# Changes to a minibinder against a Kribbella cupin

The target was a quercetin dioxygenase-like cupin family protein from *Kribbella shirazensis*.

Target sequence: MTDVATRAFGERMDLESALPAVIRALPAASSVVTAHKLKAAGCDVLFVAAAAGTELPRHDHDTQNATVIISGGMVLVTDQGERRYGPGEWYQTRPGEMHALRFDADTVQIELRFVQP

Starting binder sequence: NKKEAKKELEKVYDEYGDKTLEEGGLKEFLKLIIENLAQAYAKASPEEKEILKEVVKEMIEMHKEALKKAQ

Predicted structure:
Amino acid sequence: MTDVATRAFGERMDLESALPAVIRALPAASSVVTAHKLKAAGCDVLFVAAAAGTELPRHDHDTQNATVIISGGMVLVTDQGERRYGPGEWYQTRPGEMHALRFDADTVQIELRFVQP
Amino acid sequence: NKKEAKKELEKVYDEYGDKTLEEGGLKEFLKLIIENLAQAYAKASPEEKEILKEVVKEMIEMHKEALKKAQ
């Protein structure tokens, strides 16, 4: 029971099948969530599947990021407050902007990271 | 060469996209992805080009799925 709940919060093994096979063949990019990365010039594209209950702690990055929710949903927490994003909605995080994420459902999302002007 | 690559990837959008993607700026989001993939596509081997086209197709299908779930 406890191990299953822990897997649901931090593990992503059951969500791999939510991604198409061609995307699953891309290099893995994370140990916290199921993530596969397509490296493009000036931009990395990440395909992410996260279990309900997964939380990513407060952090920032040097990149401009844009994320679209494909299924499920999550709450973005910034210094400006909290906002939930569901399927078909997208948001951006700016370089240096501190943010945290809480997934309230099994979620599939696509994330662009602009890796340099 | 990069212009040619962008055109080839845009054909994937033309083939698999539809009017439902115009909502919420999803069409613009997909076009941005295609523009950023064009350089990688231009440098890609023939096998890698086929993989990139399949990835773009799957991204389009995933966005259409997202709109159905937003209903």

All structures and effects on binding described here were predicted by computation, not measured.

## Variant 1: leucine 26 to valine, leucine 32 to glutamine

In the starting binder, the first baseline, Leu26 touched target Gly88, and Leu32 lay against target Leu112 and Phe114. Changing both was predicted to weaken binding greatly. No reliable pose emerged, possibly because polar glutamine suited that hydrophobic patch poorly.

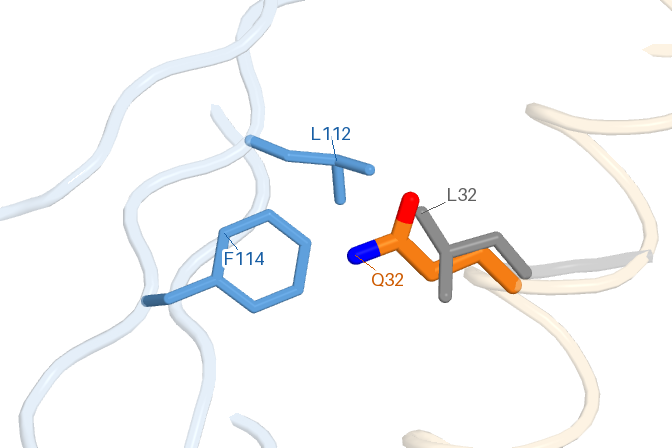
Leucine 32 to glutamine, overlaid on the baseline pose, with the old side chain gray, the new one orange, and target Leu112 and Phe114 blue. Dashes in these pictures mark polar contacts in a single prediction; the discussion ignores those that don't recur across predictions.

## Variant 2: glycine 24 to glutamine, glutamate 58 to arginine

Binder Gly24 made a backbone hydrogen bond to target Trp90, while Glu58 rested on target Pro20 and Val22. Computed binding went down sharply. The binder could not be placed with confidence, and neither change could be singled out.

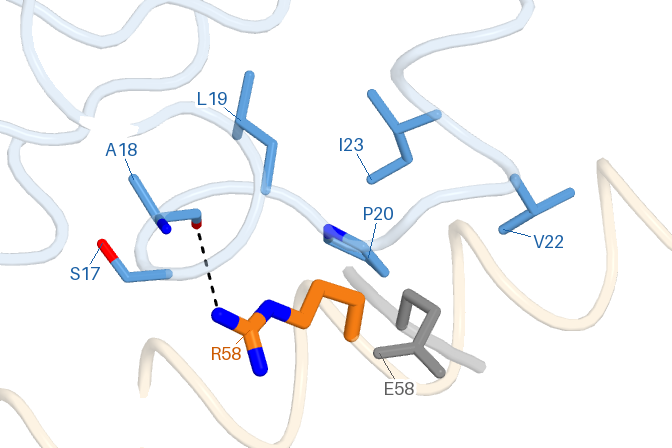
Glutamate 58 to arginine, near target Pro20 and Val22.

## Variant 3: glycine 24 to aspartate, phenylalanine 29 to isoleucine, alanine 70 to isoleucine

Binder Phe29 sat among target Ala66, Val68, Trp90 and Leu112; Gly24 bonded to target Trp90, and Ala70 grazed target Pro87. The variant came out far behind in the prediction. Its pose was uncertain, perhaps because isoleucine could not replace the ring's broad surface.

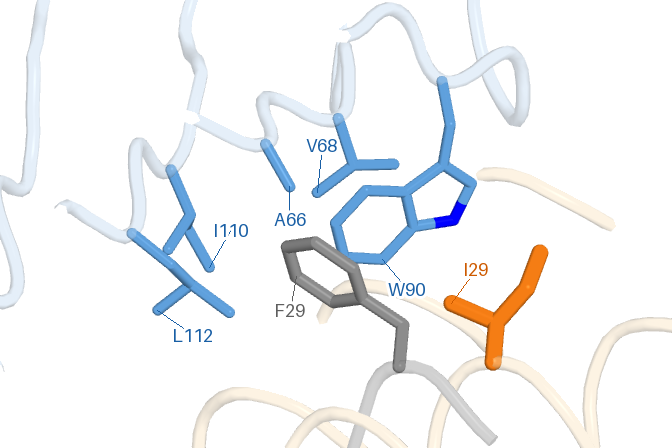
Phenylalanine 29 to isoleucine, among target Ala66, Val68, Trp90 and Leu112.

## Variant 4: phenylalanine 29 to tyrosine, alanine 66 to glycine, lysine 69 to arginine

Binder Phe29 occupied the site beside target Trp90, Ala66 touched target Ile70 and Pro87, and Lys69 met target Ser71 and Pro87. Computed binding was essentially unchanged, and the baseline stayed.

Tyr29 kept the ring's contacts and hydrogen-bonded to the backbone of target Ala66 and Ile110. Binder Gly66 only brushed the target and Arg69 had no stable contact, so losses there may have offset gains elsewhere.

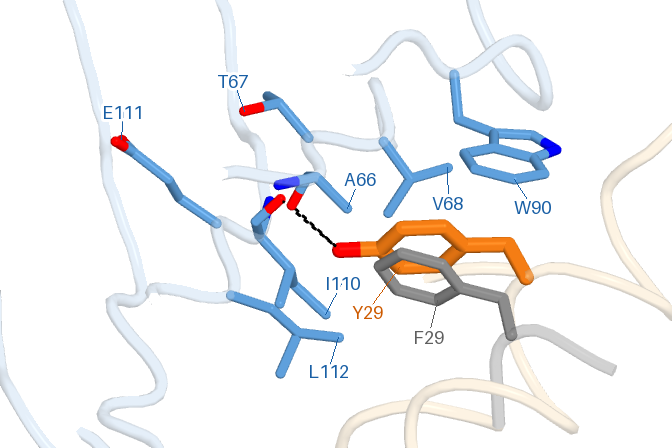
Phenylalanine 29 to tyrosine, with target Ala66, Trp90 and Ile110.

## Variant 5: asparagine 36 to phenylalanine, glutamine 39 to valine, methionine 62 to lysine

Binder Asn36 contacted target Cys43 and Phe114, Gln39 met target Ala41, and Met62 lay against target Pro20, Ile70 and Ile110. The changes were predicted to weaken binding. No dependable pose remained; burying lysine's charge among nonpolar residues was one plausible cost.

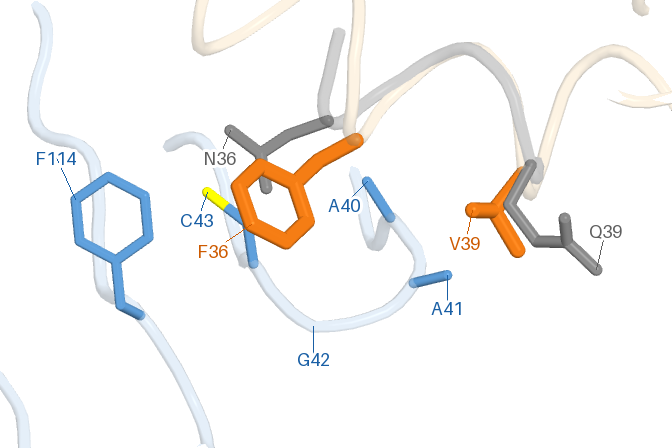
Asparagine 36 to phenylalanine and glutamine 39 to valine, overlaid on the baseline pose near target Ala41, Cys43 and Phe114.

## Variant 6: leucine 32 to arginine, methionine 62 to isoleucine, histidine 63 to leucine

Binder Leu32 and Met62 covered hydrophobic patches around target Phe114 and Ile110, respectively, and His63 touched target Val68 and Ile70. Computed binding went down. Placement was uncertain, and either arginine's charge or isoleucine's branching could have disturbed the packing.

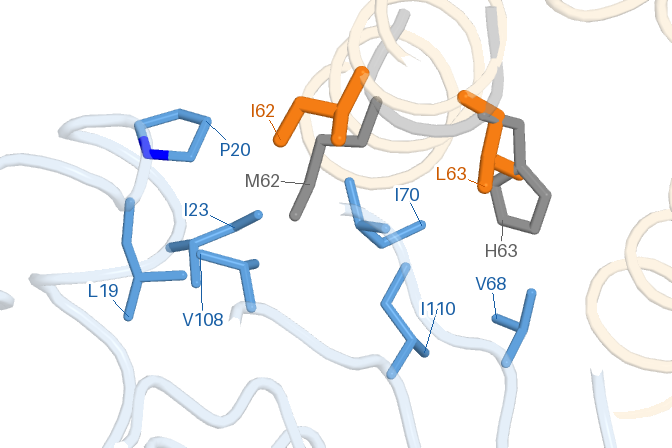
Methionine 62 to isoleucine and histidine 63 to leucine, overlaid on the baseline pose near target Pro20, Val68 and Ile70.

## Variant 7: leucine 26 to phenylalanine, phenylalanine 29 to aspartate, glutamate 54 to arginine

Binder Leu26, Phe29 and Glu54 had contacts including target Gly88, Trp90 and Val22, respectively. This combination fell behind in the prediction and gave no trustworthy pose. A small, charged aspartate probably fitted the ring's nonpolar site badly.

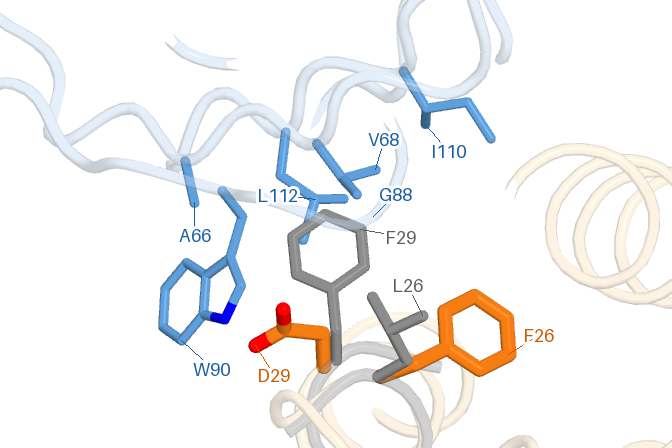
Phenylalanine 29 to aspartate and leucine 26 to phenylalanine, overlaid on the baseline pose near target Val68, Gly88 and Trp90.

## Variant 8: methionine 62 to valine, alanine 70 to valine

Binder Met62 spanned target Pro20, Ile70 and Ile110, whereas Ala70 hardly reached target Pro87. Computed binding dropped steeply. The pose was unresolved, but valine may have been too short to cover methionine's patch.

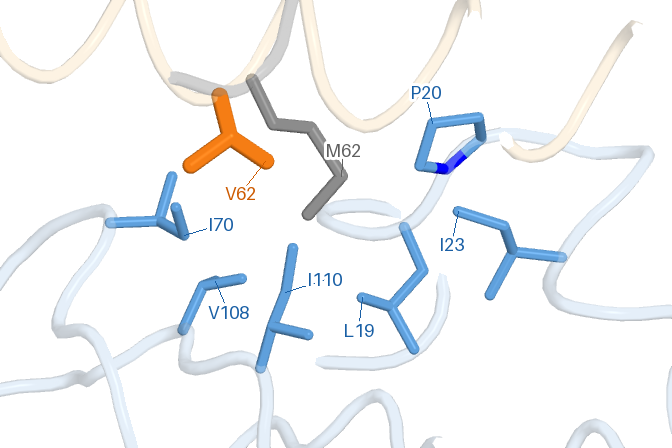
Methionine 62 to valine, overlaid on the baseline pose near target Pro20, Ile70 and Ile110.

## Variant 9: glutamate 50 to lysine, histidine 63 to leucine

Binder Glu50 had no consistent target contact, and His63 lay against target Val68 and Ile70. The pair was predicted to strengthen binding greatly and became the baseline.

Leu63 packed against target Val68, while Lys50 found no lasting partner. Binder Leu26, Phe29 and Ile33 gained contacts with target Val68, Ile110 and Val45, respectively, although others were lost, including that of Phe29 with target Leu112. Leucine plausibly suited this nonpolar surface better than histidine, but the charge reversal at 50 could also have contributed. In variant 6, the accompanying changes may have masked any benefit of Leu63.

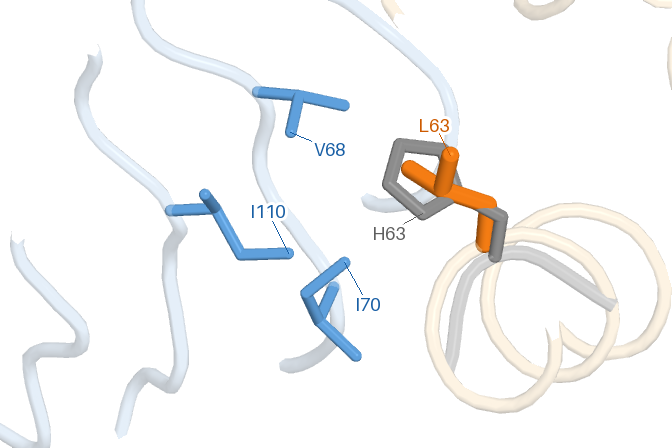
Histidine 63 to leucine, beside target Val68, Ile70 and Ile110.

## Variant 10: glycine 24 to asparagine, leucine 30 to alanine, methionine 59 to isoleucine

Binder Gly24 now only skimmed target Gly88, Leu30 lacked a regular contact, and Met59 touched target Phe47 and Ile110. Computed binding went up, and all three changes entered the baseline.

Ile59 kept methionine's partners, Asn24 and Ala30 made no stable contacts, and binder Leu26 lost target Val68 and Trp90. These contacts did not explain the gain.

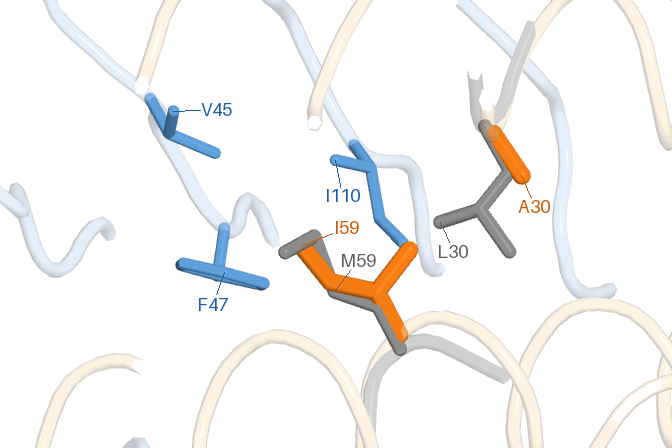
Methionine 59 to isoleucine and leucine 30 to alanine, with target Val45, Phe47 and Ile110.

## Variant 11: isoleucine 33 to valine, alanine 40 to valine, valine 55 to tyrosine

Binder Ile33 touched target Val45 and Leu112, Ala40 faced the target's own Ala40, and Val55 met target Ile23 and Phe47. The prediction put this variant far behind.

Val33 lost target Val45, Val40 added target Ala41, and Tyr55 exchanged target Phe47 for Val22, Leu26 and Leu38. A backbone hydrogen bond from binder Gly25 to target Trp90 also disappeared, suggesting that the altered side-chain sizes had shifted the binder.

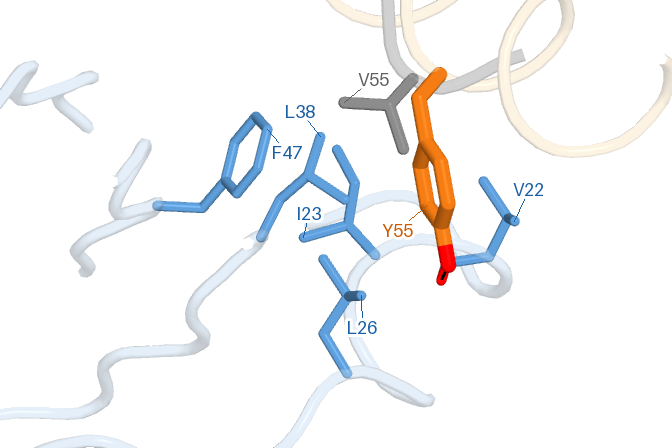
Valine 55 to tyrosine, among target Val22, Ile23, Leu26, Leu38 and Phe47.

## Variant 12: leucine 32 to tyrosine, leucine 52 to arginine, alanine 70 to valine

Binder Leu32 covered target Leu112 and Phe114, Leu52 met target Leu38, and Ala70 touched target Pro87. Computed binding fell substantially.

The replacements kept those partners, and Arg52 hydrogen-bonded to the backbone of target Lys39. However, binder Gly25, Phe29 and Ile33 lost their links to target Trp90, Ile110 and Val45, respectively, which may have outweighed the new contacts.

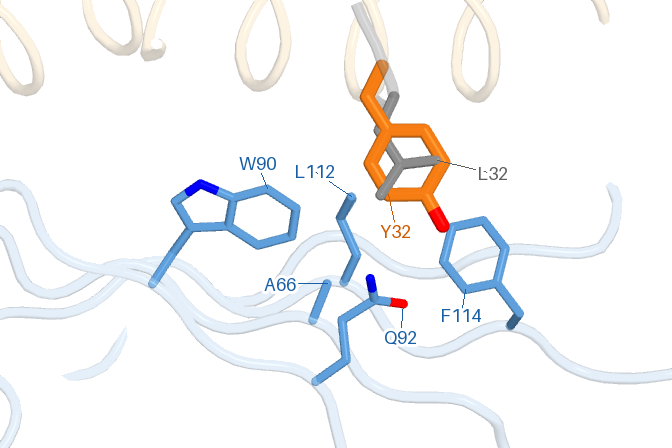
Leucine 32 to tyrosine, near target Trp90, Leu112 and Phe114.

## Variant 13: leucine 37 to isoleucine, leucine 67 to phenylalanine

Binder Leu37 rested on target Leu38, and Leu67 grazed target Gly88. Together the changes were predicted to weaken binding. Ile37 contacted target Val45 instead, and Phe67 had no persistent partner, so shape may have mattered even among hydrophobic side chains.

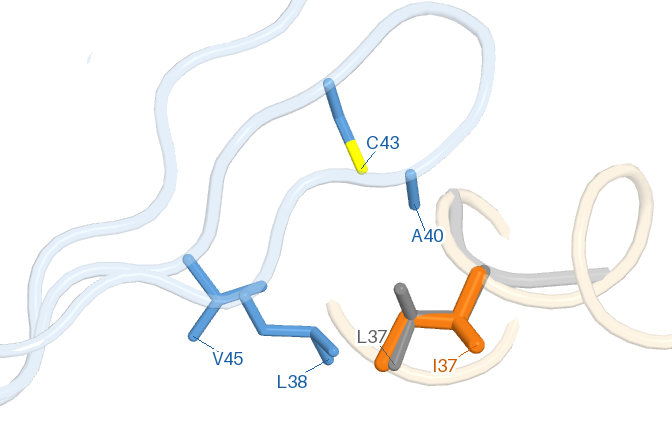
Leucine 37 to isoleucine, near target Leu38 and Val45.

## Variant 14: leucine 37 to tryptophan, glutamate 58 to aspartate, alanine 66 to aspartate

Binder Leu37 touched target Leu38, Glu58 met target Pro20 and Val22, and Ala66 faced target Ile70. The variant trailed far behind in the prediction, without a credible pose. Tryptophan's bulk and a charge beside target Ile70 were both possible causes.

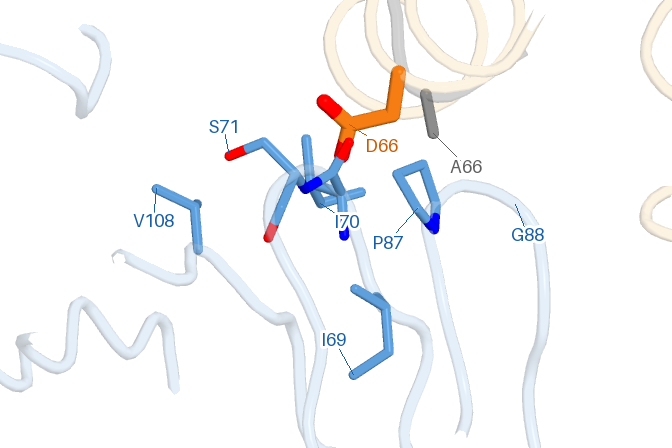
Alanine 66 to aspartate, overlaid on the baseline pose near target Ile70 and Pro87.

## Variant 15: leucine 32 to alanine, alanine 66 to glycine

Binder Leu32 lay across target Leu112 and Phe114, with binder Ala66 against target Ile70. Trimming both sent computed binding sharply down and left the pose uncertain. Gly66 had been tolerated in variant 4, albeit in a different background, making the loss of leucine's packing the likelier cause.

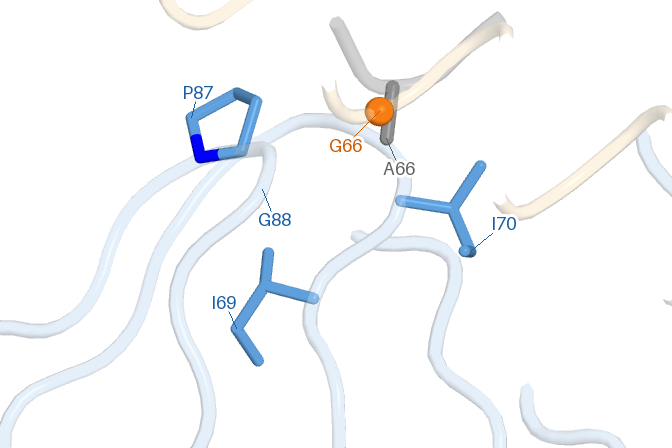
Alanine 66 to glycine, beside target Ile70 and Pro87.

## Variant 16: phenylalanine 29 to aspartate, leucine 52 to phenylalanine, methionine 62 to isoleucine

Binder Phe29 contacted target Ala66, Thr67, Val68, Trp90 and Ile110. Binder Leu52 met target Leu38, and Met62 reached target Pro20, Phe47, Ile70 and Ile110. Binding was predicted to weaken severely. No convincing arrangement emerged, probably because two broadly packed positions were disrupted together.

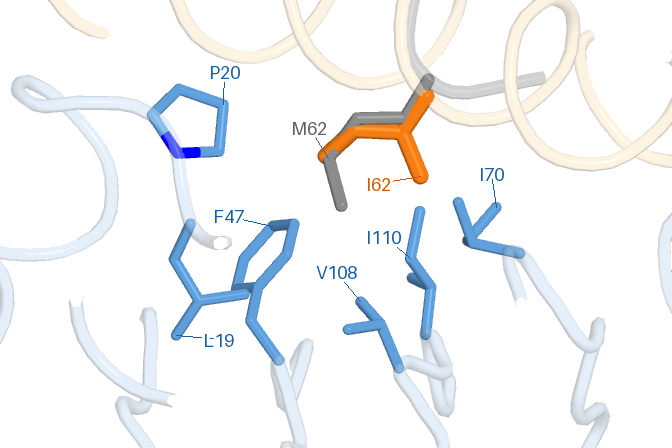
Methionine 62 to isoleucine, overlaid on the baseline pose near target Pro20, Phe47, Ile70 and Ile110.

## Variant 17: leucine 26 to methionine, leucine 52 to aspartate

Binder Leu26 touched target Gly88, and Leu52 leaned on target Leu38. Computed binding went down by a wide margin. Met26 added target Val68, but Asp52 held no contact, and binder Gly25 lost its hydrogen bond. Aspartate was probably too short and polar to pack against target Leu38.

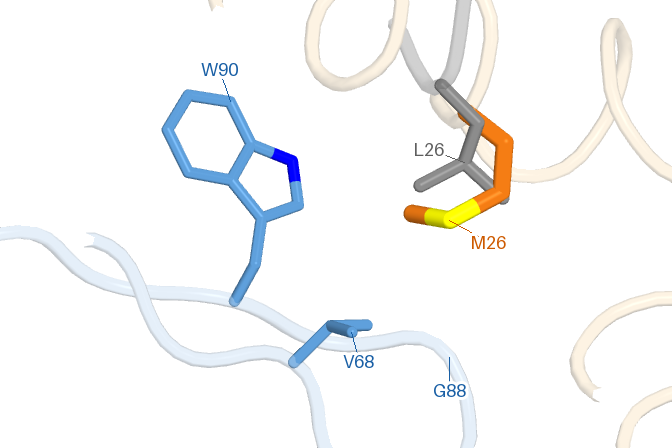
Leucine 26 to methionine, with target Val68, Gly88 and Trp90.

## Variant 18: glutamate 58 to serine, leucine 63 to methionine

Binder Glu58 lay on target Pro20 and Val22, and Leu63 on target Val68. The variant came out roughly level in the prediction and was not kept. Ser58 made only glancing contacts and Met63 retained target Val68, suggesting some latitude at both positions.

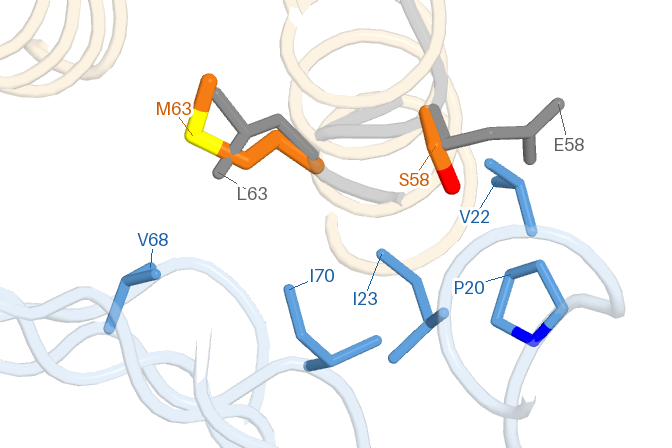
Glutamate 58 to serine and leucine 63 to methionine, near target Pro20, Val22 and Val68.

## The best design and what the predictions favored

Variant 10 was best overall, far ahead of the start in predicted binding. It carried Lys50 and Leu63 from variant 9, plus Asn24, Ala30 and Ile59.

Final binder sequence: NKKEAKKELEKVYDEYGDKTLEENGLKEFAKLIIENLAQAYAKASPEEKKILKEVVKEIIEMLKEALKKAQ

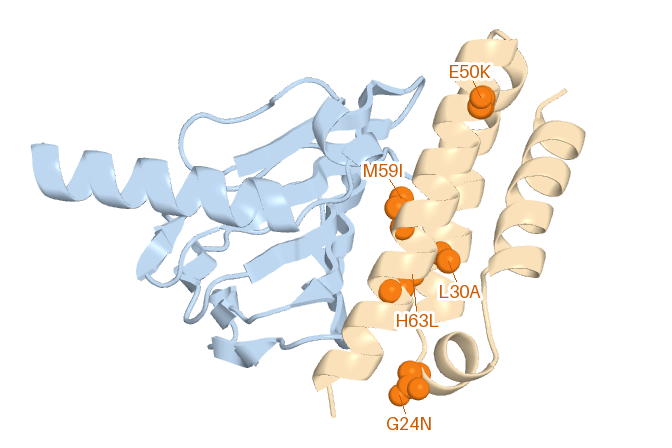
The final complex, with the target pale blue, the binder pale orange and the changed side chains as orange spheres.

The predictions favored a largely hydrophobic face on two binder helices, laid against the target's strands. Its broadest contacts came from an aromatic ring at binder position 29, beside target Val68 and Trp90, and a long, flexible methionine at 62, beside target Ile70 and Ile110. Around them, the favored binder had leucines at 32, 37 and 52, isoleucines at 33 and 59, valine at 55, leucine or methionine at 63, and a small residue at 66. Since changes always came in groups, these preferences remained inferences.

The predictions disfavored combinations that put charge at binder positions 29, 32, 52, 62 or 66, shortened 32 or 62, or added large rings at 37 or 55. Preserving the nonpolar packing and the backbone hydrogen bond from binder Gly25 to target Trp90 appeared to matter more than adding contacts elsewhere.